Researcher: Which surface of the target, phosphoserine phosphatase 1 from Burkholderiaceae, does the binder cover? The starting design is a 71-residue minibinder.

Target sequence: MPTTMILIRHGETSWNAIKRIQGFTDIPLNELGLRQAAELGERFARSRAAGSDLSDSLAASLNEADAGGGLDRKPVAAIYVSDLQRARQTAAPVGRALGLVPVPMATLRERNYGCFEGLDPSEIESRYPEQFIEWQSRDPEFGPDNGESPRVFHDRVVAALRGLAARHPDERLVVVAHGGVLDNARRYALSLALGRERDYLLLNASINIVKFTATSAQVIRWADVSHLEGSEARDDTRAVQVDTRVL

Starting binder: GDDDDDDEEEEMEEMMEEVARLTQLIIRLLRRIEELEEDGDEDDAGIIAWLEEDLIETAEELEAVVEELRR

In silico complex, binder last:
């Protein structure tokens, strides 16, 4: 019995805006991030209010995943969230819209970047030149001092998501987490090598729908930011502006 | 007109459903905080603080919906 996961990357933080590595460092949302979180809550409220009308794009995507219709017919069973502040702040308005208390999980945290945390790439190159070279090589076994390698991080994320799927057969979940968590969910679903350069978006406050079975996963929708209609308006046309070498 | 009255009734029903939903969430939040406080685990202090903040925000949202209903 598959589990449909609505994976959400937390809203923007001040460190996202200036490309500083966050990892386990507990940076809160900035003003834009708080607006993005509110717009997420409004999106879920509108989709719940749309009833069985599949012209609502979230309802249509969920129906594609599990044939269960919109949120009024098959509601979200639970919200899981990284225990880092930026994720919790993003999940709260969604919880209010759905009438659910988000459940924090440390296993949904962003990659632990160890000694790289708080630094931008030029600072990393300056302070840790040998580790910088290894990081640029995309070696799946390289972890910064006191941090996780891509392999350790991938295994942690996949185990957490598969564990959630096993506990929620034939249910819908919201999972609010981080860019790295979404990246690893997609790599798992598409069997992408961990050293492979990323060519897809990991947008703040995006909705990403992945269907989990016991042995596999399938991407249903990715990088949906249509709910971000405020002053920061949609961002889909800027897909190639993210420099994947920084991640 | 007659269409205006139907729109107002539907809008009021939606707001009343929202009041019910937010009230139930407040009750769930209070119960969760109470459970964690009774357990007395010092590691839960951060979770309790987060739930208390979410409770305040939920109560503010409920107040706003109630205020809109009074118009």
């Amino acid at each position: 019995m598959p589990t449909t996961m609505i994976l959400i990357r937390h809203g923007e933080t001040s460190w996202n805006a200036i490309k500083r590595i966050q990892g386990f460092t507990d940076i809160p949302l900035n003003e834009l991030g708080l607006r993005q979180a509110a717009e997420l809550g409004e999106r879920f409220a509108r989709s719940r209010a749309a009833g069985s009308d599949l012209s609502d794009s979230l309802a249509a995507s969920l129906n594609e995943a599990d044939a269960g219709g919109g949120l009024d017919r098959k509601p979200v069973a639970a919200i899981y969230v990284s225990d880092l502040q930026r994720a919790r702040q993003t999940a709260a308005p969604v919880g209010r819209a759905l009438g659910l208390v988000p459940v924090p999980m440390a296993t949904l945290r962003e990659r632990n970047y160890g000694c790289f945390e708080g630094l931008d790439p030029s600072e990393i190159e300056s302070r840790y030149p040998e580790q910088f070279i290894e990081w640029q090589s995309r070696d799946p076994e390289f972890g910064p001092d006191n941090g996780e390698s891509p392999r350790v991080f991938h295994d942690r994320v996949v185990a957490a998501l598969r564990g959630l799927a096993a506990r929620h057969p034939d249910e819908r979940l919201v999972v609010v987490a981080h860019g790295g968590v979404l990246d690893n969910a997609r790599r798992y679903a598409l069997s992408l090598a961990l050293g492979r350069e990323r060519d897809y978006l990991l947008l703040n406050a995006s909705i990403n729908i992945v269907k989990f079975t016991a042995t596999s996963a399938q991407v249903i929708r990715w990088a949906d930011v249509s709910h971000l209609e405020g002053s920061e308006a949609r961002d889909d046309t800027r897909a190639v502006q993210v420099d994947t070498r920084v991640l | 007109g007659d269409d205006d009255d139907d729109d107002e009734e539907e809008e009021m029903e939606e707001m009343m459903e929202e009041v019910a939903r937010l009230t139930q969430l407040i009750i769930r939040l209070l119960r969760r905080i109470e459970e964690l406080e009774e357990d007395g685990d010092e590691d839960d202090a951060g979770i309790i603080a987060w739930l208390e903040e979410d409770l305040i925000e939920t109560a503010e949202e409920l107040e706003a919906v109630v205020e809109e209903l009074r118009r």

Modeller: The patch in question lies along a helix and the loop after it, with neighbouring segments at its edges. The starting design has no reliable placement on the target, and it serves as our reference until a variant beats it. Every structure and outcome here is computed, with no affinity measurement behind it.

Researcher: Is the R28K/L51N/E57K variant predicted to be the better binder?

Modeller: No, it is predicted to be worse, so the reference stays. Arg28 in the binder's first helix becomes lysine, while the second helix trades a hydrophobic leucine for asparagine and an acid for a base. Neither design docks convincingly, so contacts cannot explain the loss.

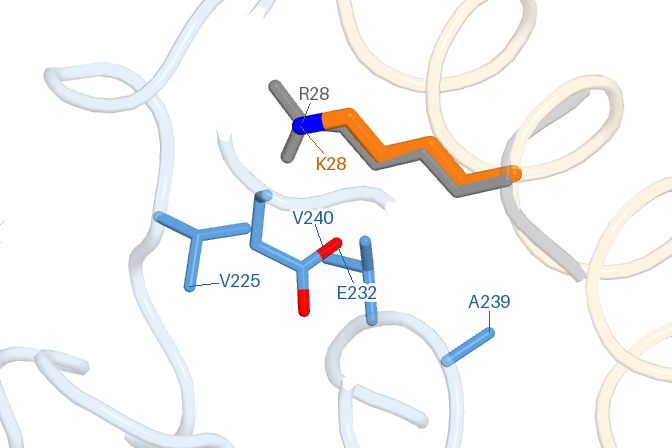
R28K with the old binder laid onto the new pose, showing the old side chain in gray, the new one in orange and the target's Val225, Glu232, Ala239 and Val240 in blue. These views use one predicted model apiece and draw its polar contacts as dashes; the description keeps to bonds found in a majority of the models.

Researcher: Will the target be bound less tightly after L25Y?

Modeller: No, more tightly, by the prediction, and this becomes the reference. With leucine here in the first helix there is no dependable pose. Tyr25 rests against the target's Gly95, Arg96, Gly99, Leu100 and Val101, where the helix runs into the loop. Glycines leave the backbone exposed, and a broad, flat ring plausibly covers such a surface better than leucine does.

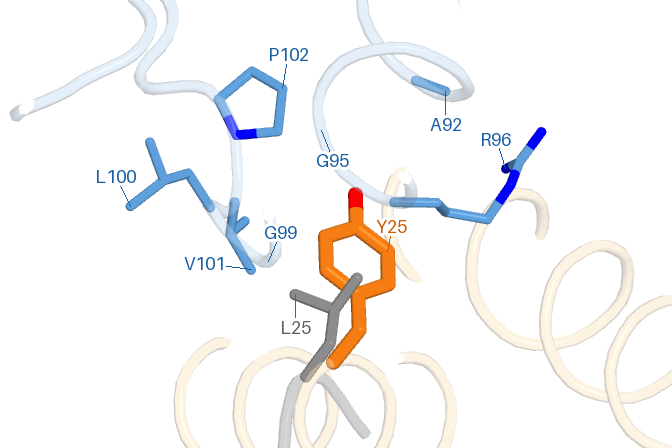
L25Y with the target's Gly95, Arg96, Gly99, Leu100 and Val101.

Researcher: How does Q24R/G46E change affinity for the target?

Modeller: It probably raises it, and both mutations are carried forward. Position 24 makes no lasting contact as glutamine or arginine. In the second helix, Gly46 only grazes the target's Arg88, whereas Glu46 forms a salt bridge with it, despite lying near the target's similarly charged Asp26. Glutamate also favors a helix more than glycine does. Either effect could help, but the two mutations arrive together, so neither can take the credit.

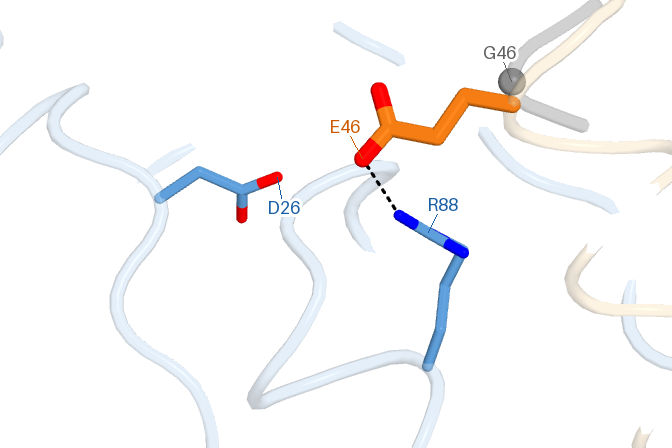
G46E with the target's Asp26 and Arg88.

Researcher: If A59S went into the binder, would the complex be more or less stable?

Modeller: About equally stable in the model, so Ala59 stays. This second-helix position has no steady contact with the target before or after, leaving the added hydroxyl without a partner there.

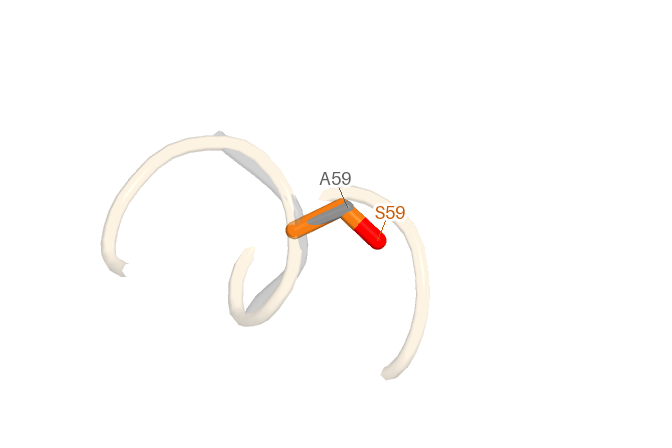
A59S, with no target residue near enough to draw.

Researcher: Does D39E leave the target bound more firmly than the reference does?

Modeller: No, the predicted hold is just as firm, and Asp39 is retained. The mutation lengthens a first-helix acid by one carbon, and neither version engages the target.

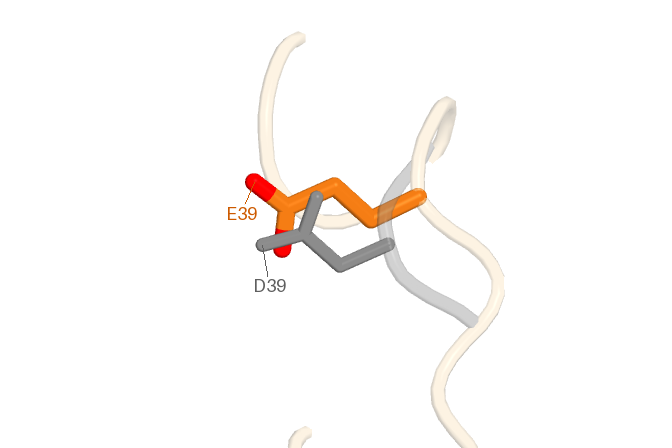
D39E, with no target residue close enough to show.

Researcher: Is R28Q/R32M/E52H deleterious to binding?

Modeller: No, it is predicted to be advantageous and becomes the reference. The binder's Arg28 hydrogen bonds to the backbone of the target's Gly99, and Arg32 just brushes Val101. Their replacements, Gln28 and Met32, both lie against Val101. Position 52 stays clear of the target either way. Elsewhere, the binder's Arg21 settles against Leu98 and Gly99, while Glu46 loses its salt bridge and Trp50 loses contact with the target's Pro102. Uncharged side chains may suit the hydrophobic valine better than arginines, though no mutation is isolated.

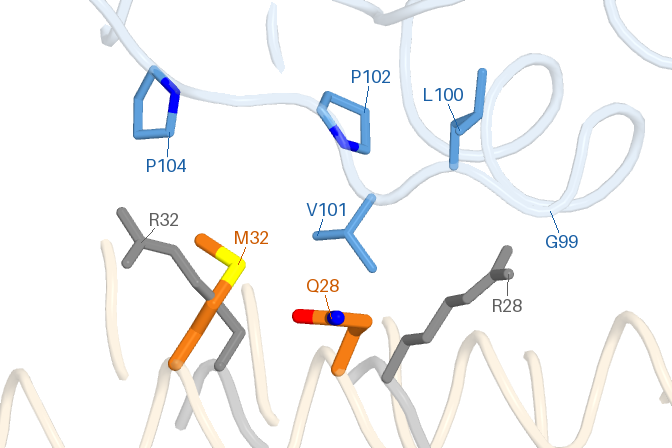
R28Q and R32M with the target's Gly99, Leu100, Val101, Pro102 and Pro104.

Researcher: Is the I47K variant predicted to bind better?

Modeller: No, worse, so we keep Ile47. This second-helix residue lightly touches the target's Asp83 and Arg88, and lysine keeps only the slight contact with Arg88. A positive charge beside arginine may be unwelcome, or the branched hydrophobic shape may be missed. Such faint contacts do not settle it.

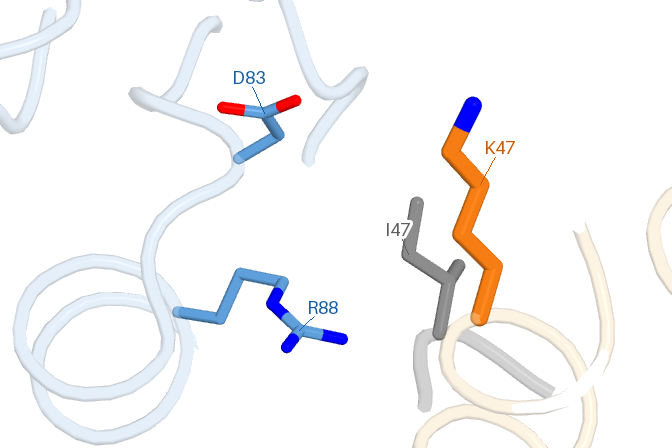
I47K with the target's Asp83 and Arg88.

Researcher: Would W50H loosen the binder's hold on the target?

Modeller: No, the modelled hold is equally tight, and Trp50 remains. In the second helix, Trp50 lies against the target's Arg88. Histidine keeps that contact, adds a hydrogen bond to the arginine and also touches Gln89. Those additions may offset the smaller ring surface.

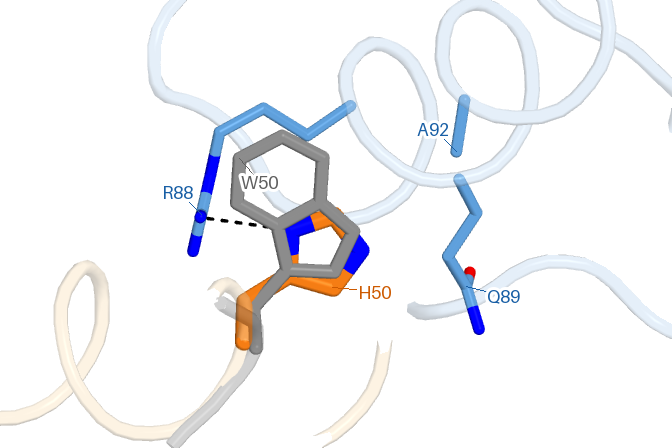
W50H with the target's Arg88, Gln89 and Ala92.

Researcher: What does E61D do to affinity?

Modeller: It probably leaves it unchanged, so the reference stands. The binder's Glu61, in the second helix, forms a salt bridge with the target's Arg96, which the shorter aspartate hardly reaches. That bridge apparently contributes little, perhaps because other binder acids also pair with Arg96.

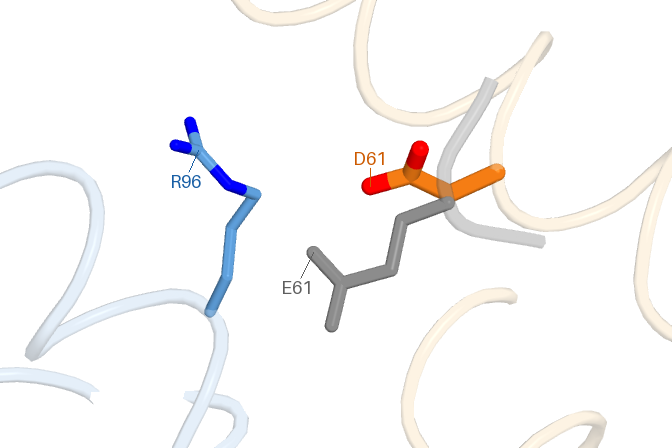
E61D with the target's Arg96.

Researcher: With D54E, would the complex be more or less stable?

Modeller: It is expected to be more stable, and Glu54 joins the reference. Both acids at this second-helix position form a salt bridge with the target's Arg96, but in the variant the binder's Glu46 also regains its bridge to Arg88. The extra carbon may let the helix sit so that both pairs form at once, and glutamate is also the better helix former.

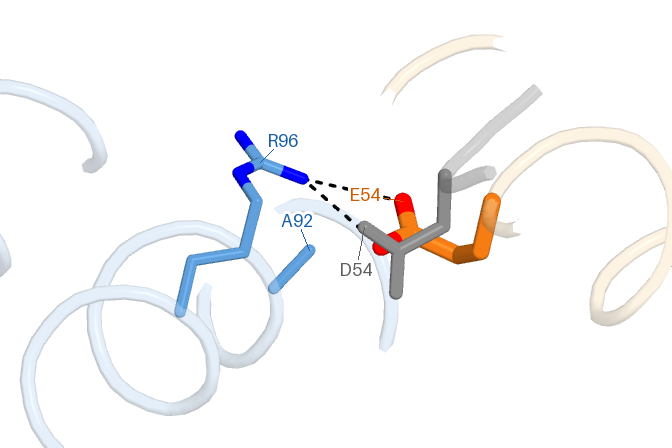
D54E with the target's Ala92 and Arg96.

Researcher: Is the target held more firmly with I56V than with the reference?

Modeller: No, just as firmly in the computation, and Ile56 stays. Valine removes one carbon from a second-helix side chain that has no persistent contact with the target in either form.

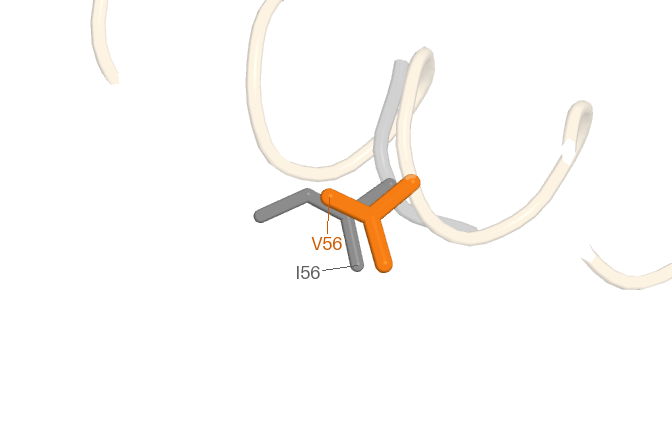
I56V, with no target residue within drawing range.

Researcher: Does I47M harm binding?

Modeller: Yes, it is predicted to be deleterious and is dropped. In the current reference, Ile47 sits against the target's Arg88 and Pro104. Methionine touches the same pair, and the binder's Trp50 even gains contact with Gln89, so the contacts do not explain the loss. Lysine and methionine are both flexible and unbranched, which suggests that isoleucine's compact, branched shape matters here.

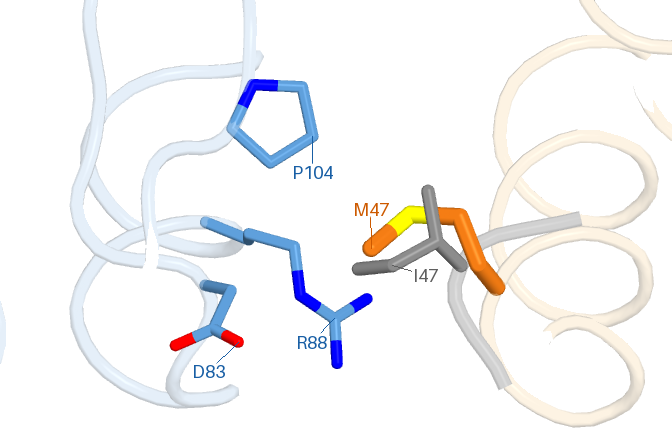
I47M with the target's Asp83, Arg88 and Pro104.

Researcher: Is E13R predicted to make the better binder?

Modeller: No, a comparable one, so Glu13 is kept. The charge reverses at a first-helix position where neither side chain makes steady contact with the target.

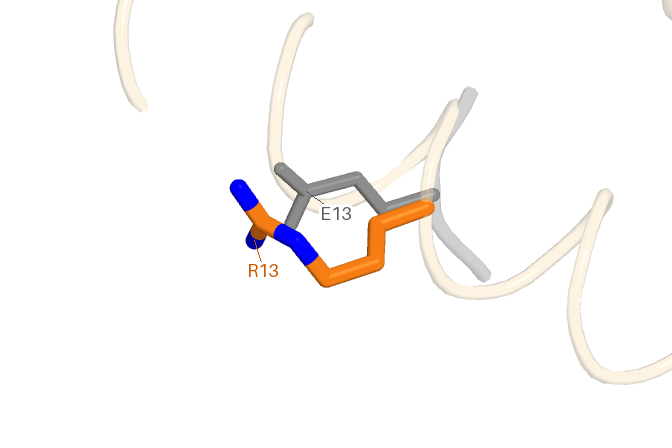
E13R, with no target residue nearby to draw.

Researcher: Will the target be bound less tightly after E57D?

Modeller: No, equally tightly according to the model, and we retain Glu57. It forms a salt bridge from the second helix to the target's Arg96, and aspartate loses that contact altogether. As at position 61, one bridge seems dispensable while other acids remain around the arginine.

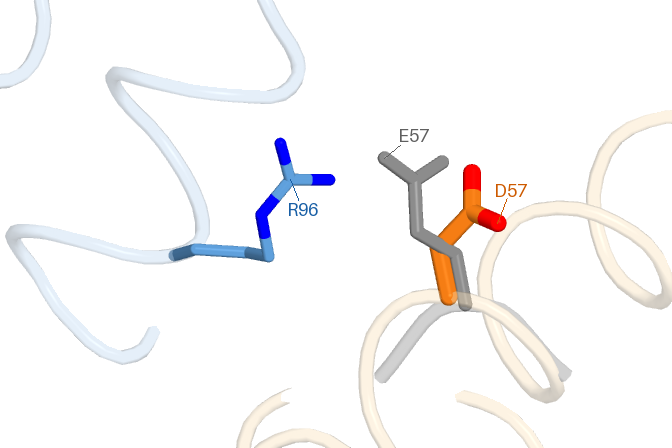
E57D with the target's Arg96.

Researcher: How does Y25F/I47S/E54P change affinity?

Modeller: It probably lowers it by a large margin, and the reference stays. The variant has no reliable pose. Phenylalanine removes the hydroxyl from the ring covering the target's helix end and loop. Serine removes most of the side chain that meets Arg88 and Pro104. Proline takes away an acid paired with Arg96 and tends to disrupt a helix. Any of these could contribute, so the result does not show that the tyrosine hydroxyl is essential.

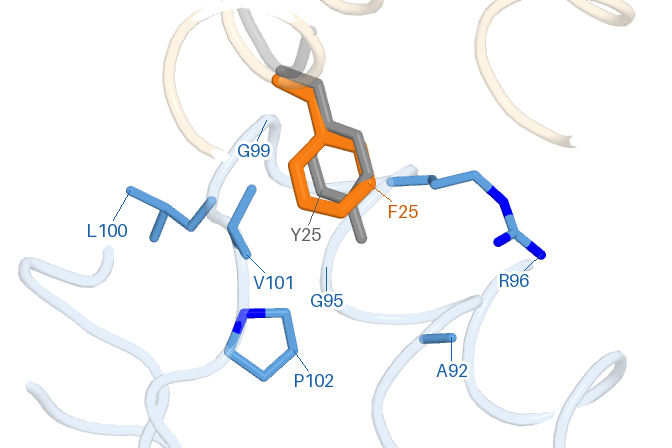
Y25F laid onto the earlier design's pose, with the target's Gly95, Arg96, Gly99, Leu100 and Val101.

Researcher: If E61I went into the binder, would the complex gain or lose stability?

Modeller: It is predicted to gain stability, making this the new reference. Glu61's salt bridge with the target's Arg96 gives way to isoleucine nestling against the same residue. Arginine has a hydrocarbon stem as well as a charged tip. With the binder's Glu54 and Glu57 already meeting the charge, nonpolar contact may be worth more than another acid, which fits the neutral result for E61D.

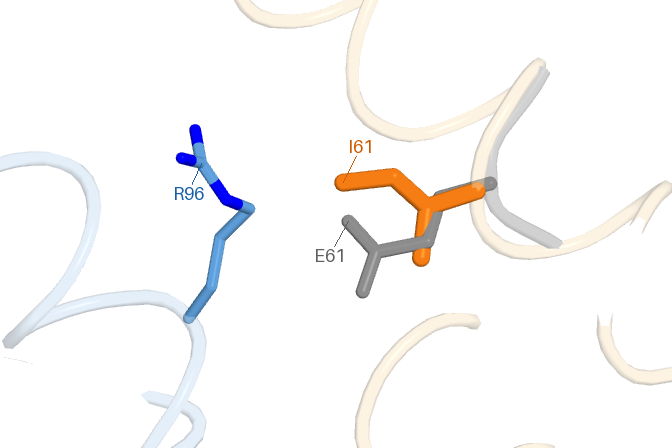
E61I with the target's Arg96.

Researcher: Does D7E leave the target bound more firmly?

Modeller: No, just as firmly, as predicted, so Asp7 remains. Near the start of the binder's first helix, neither acid has a stable contact with the target.

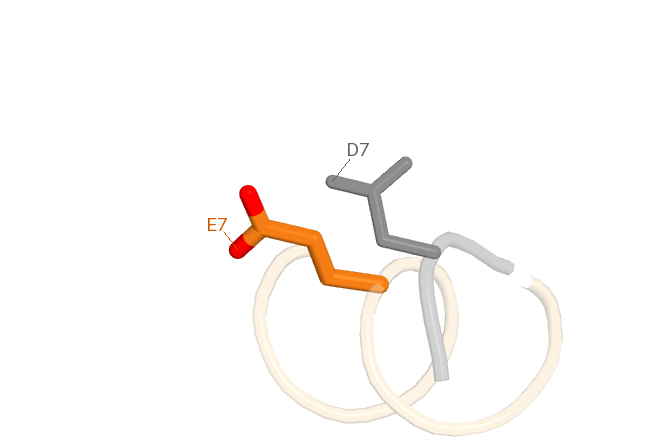
D7E, with no target residue close enough to include.

Researcher: Which design is the best overall?

Modeller: The one carrying Q24R/L25Y/R28Q/R32M/G46E/E52H/D54E/E61I. It is predicted to bind far better than the starting design, and its modelled interface is confident.

Final binder: GDDDDDDEEEEMEEMMEEVARLTRYIIQLLRMIEELEEDGDEDDAEIIAWLHEELIETAEILEAVVEELRR

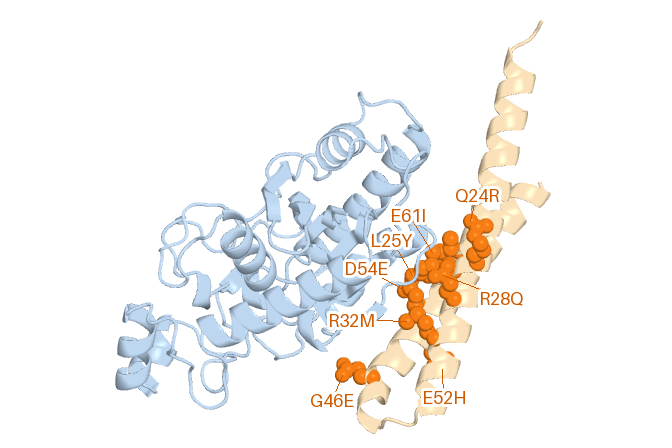
The whole final complex, with the target in pale blue, the binder in pale orange and the side chains that differ from the start as orange spheres.

Researcher: So what does this target want from a binder?

Modeller: On the binder's first helix, the predictions favor tyrosine at 25, spread over the target's Gly95, Arg96 and Gly99 through Val101. They favor uncharged side chains around Val101, supplied by Gln28, Leu29 and Met32, with Gln28 also hydrogen bonding to the backbone of Gly99 and Val101. The binder's Arg21 borders this patch, touching Leu98, Gly99 and the similarly charged Arg48.

On the second helix, they favor meeting the target's arginines with both acids and nonpolar surface. Arg88 takes Glu46, the branched Ile47, which also reaches Pro104, and a ring at 50, either tryptophan or histidine. Arg96 takes glutamate rather than aspartate at 54 and isoleucine rather than an acid at 61, while the bridge from 57 appears optional.

The predictions argue against lysine or methionine at 47, and against combining Y25F, I47S and E54P. The single mutations away from the interface, at 7, 13, 39, 56 and 59, bring no predicted gain.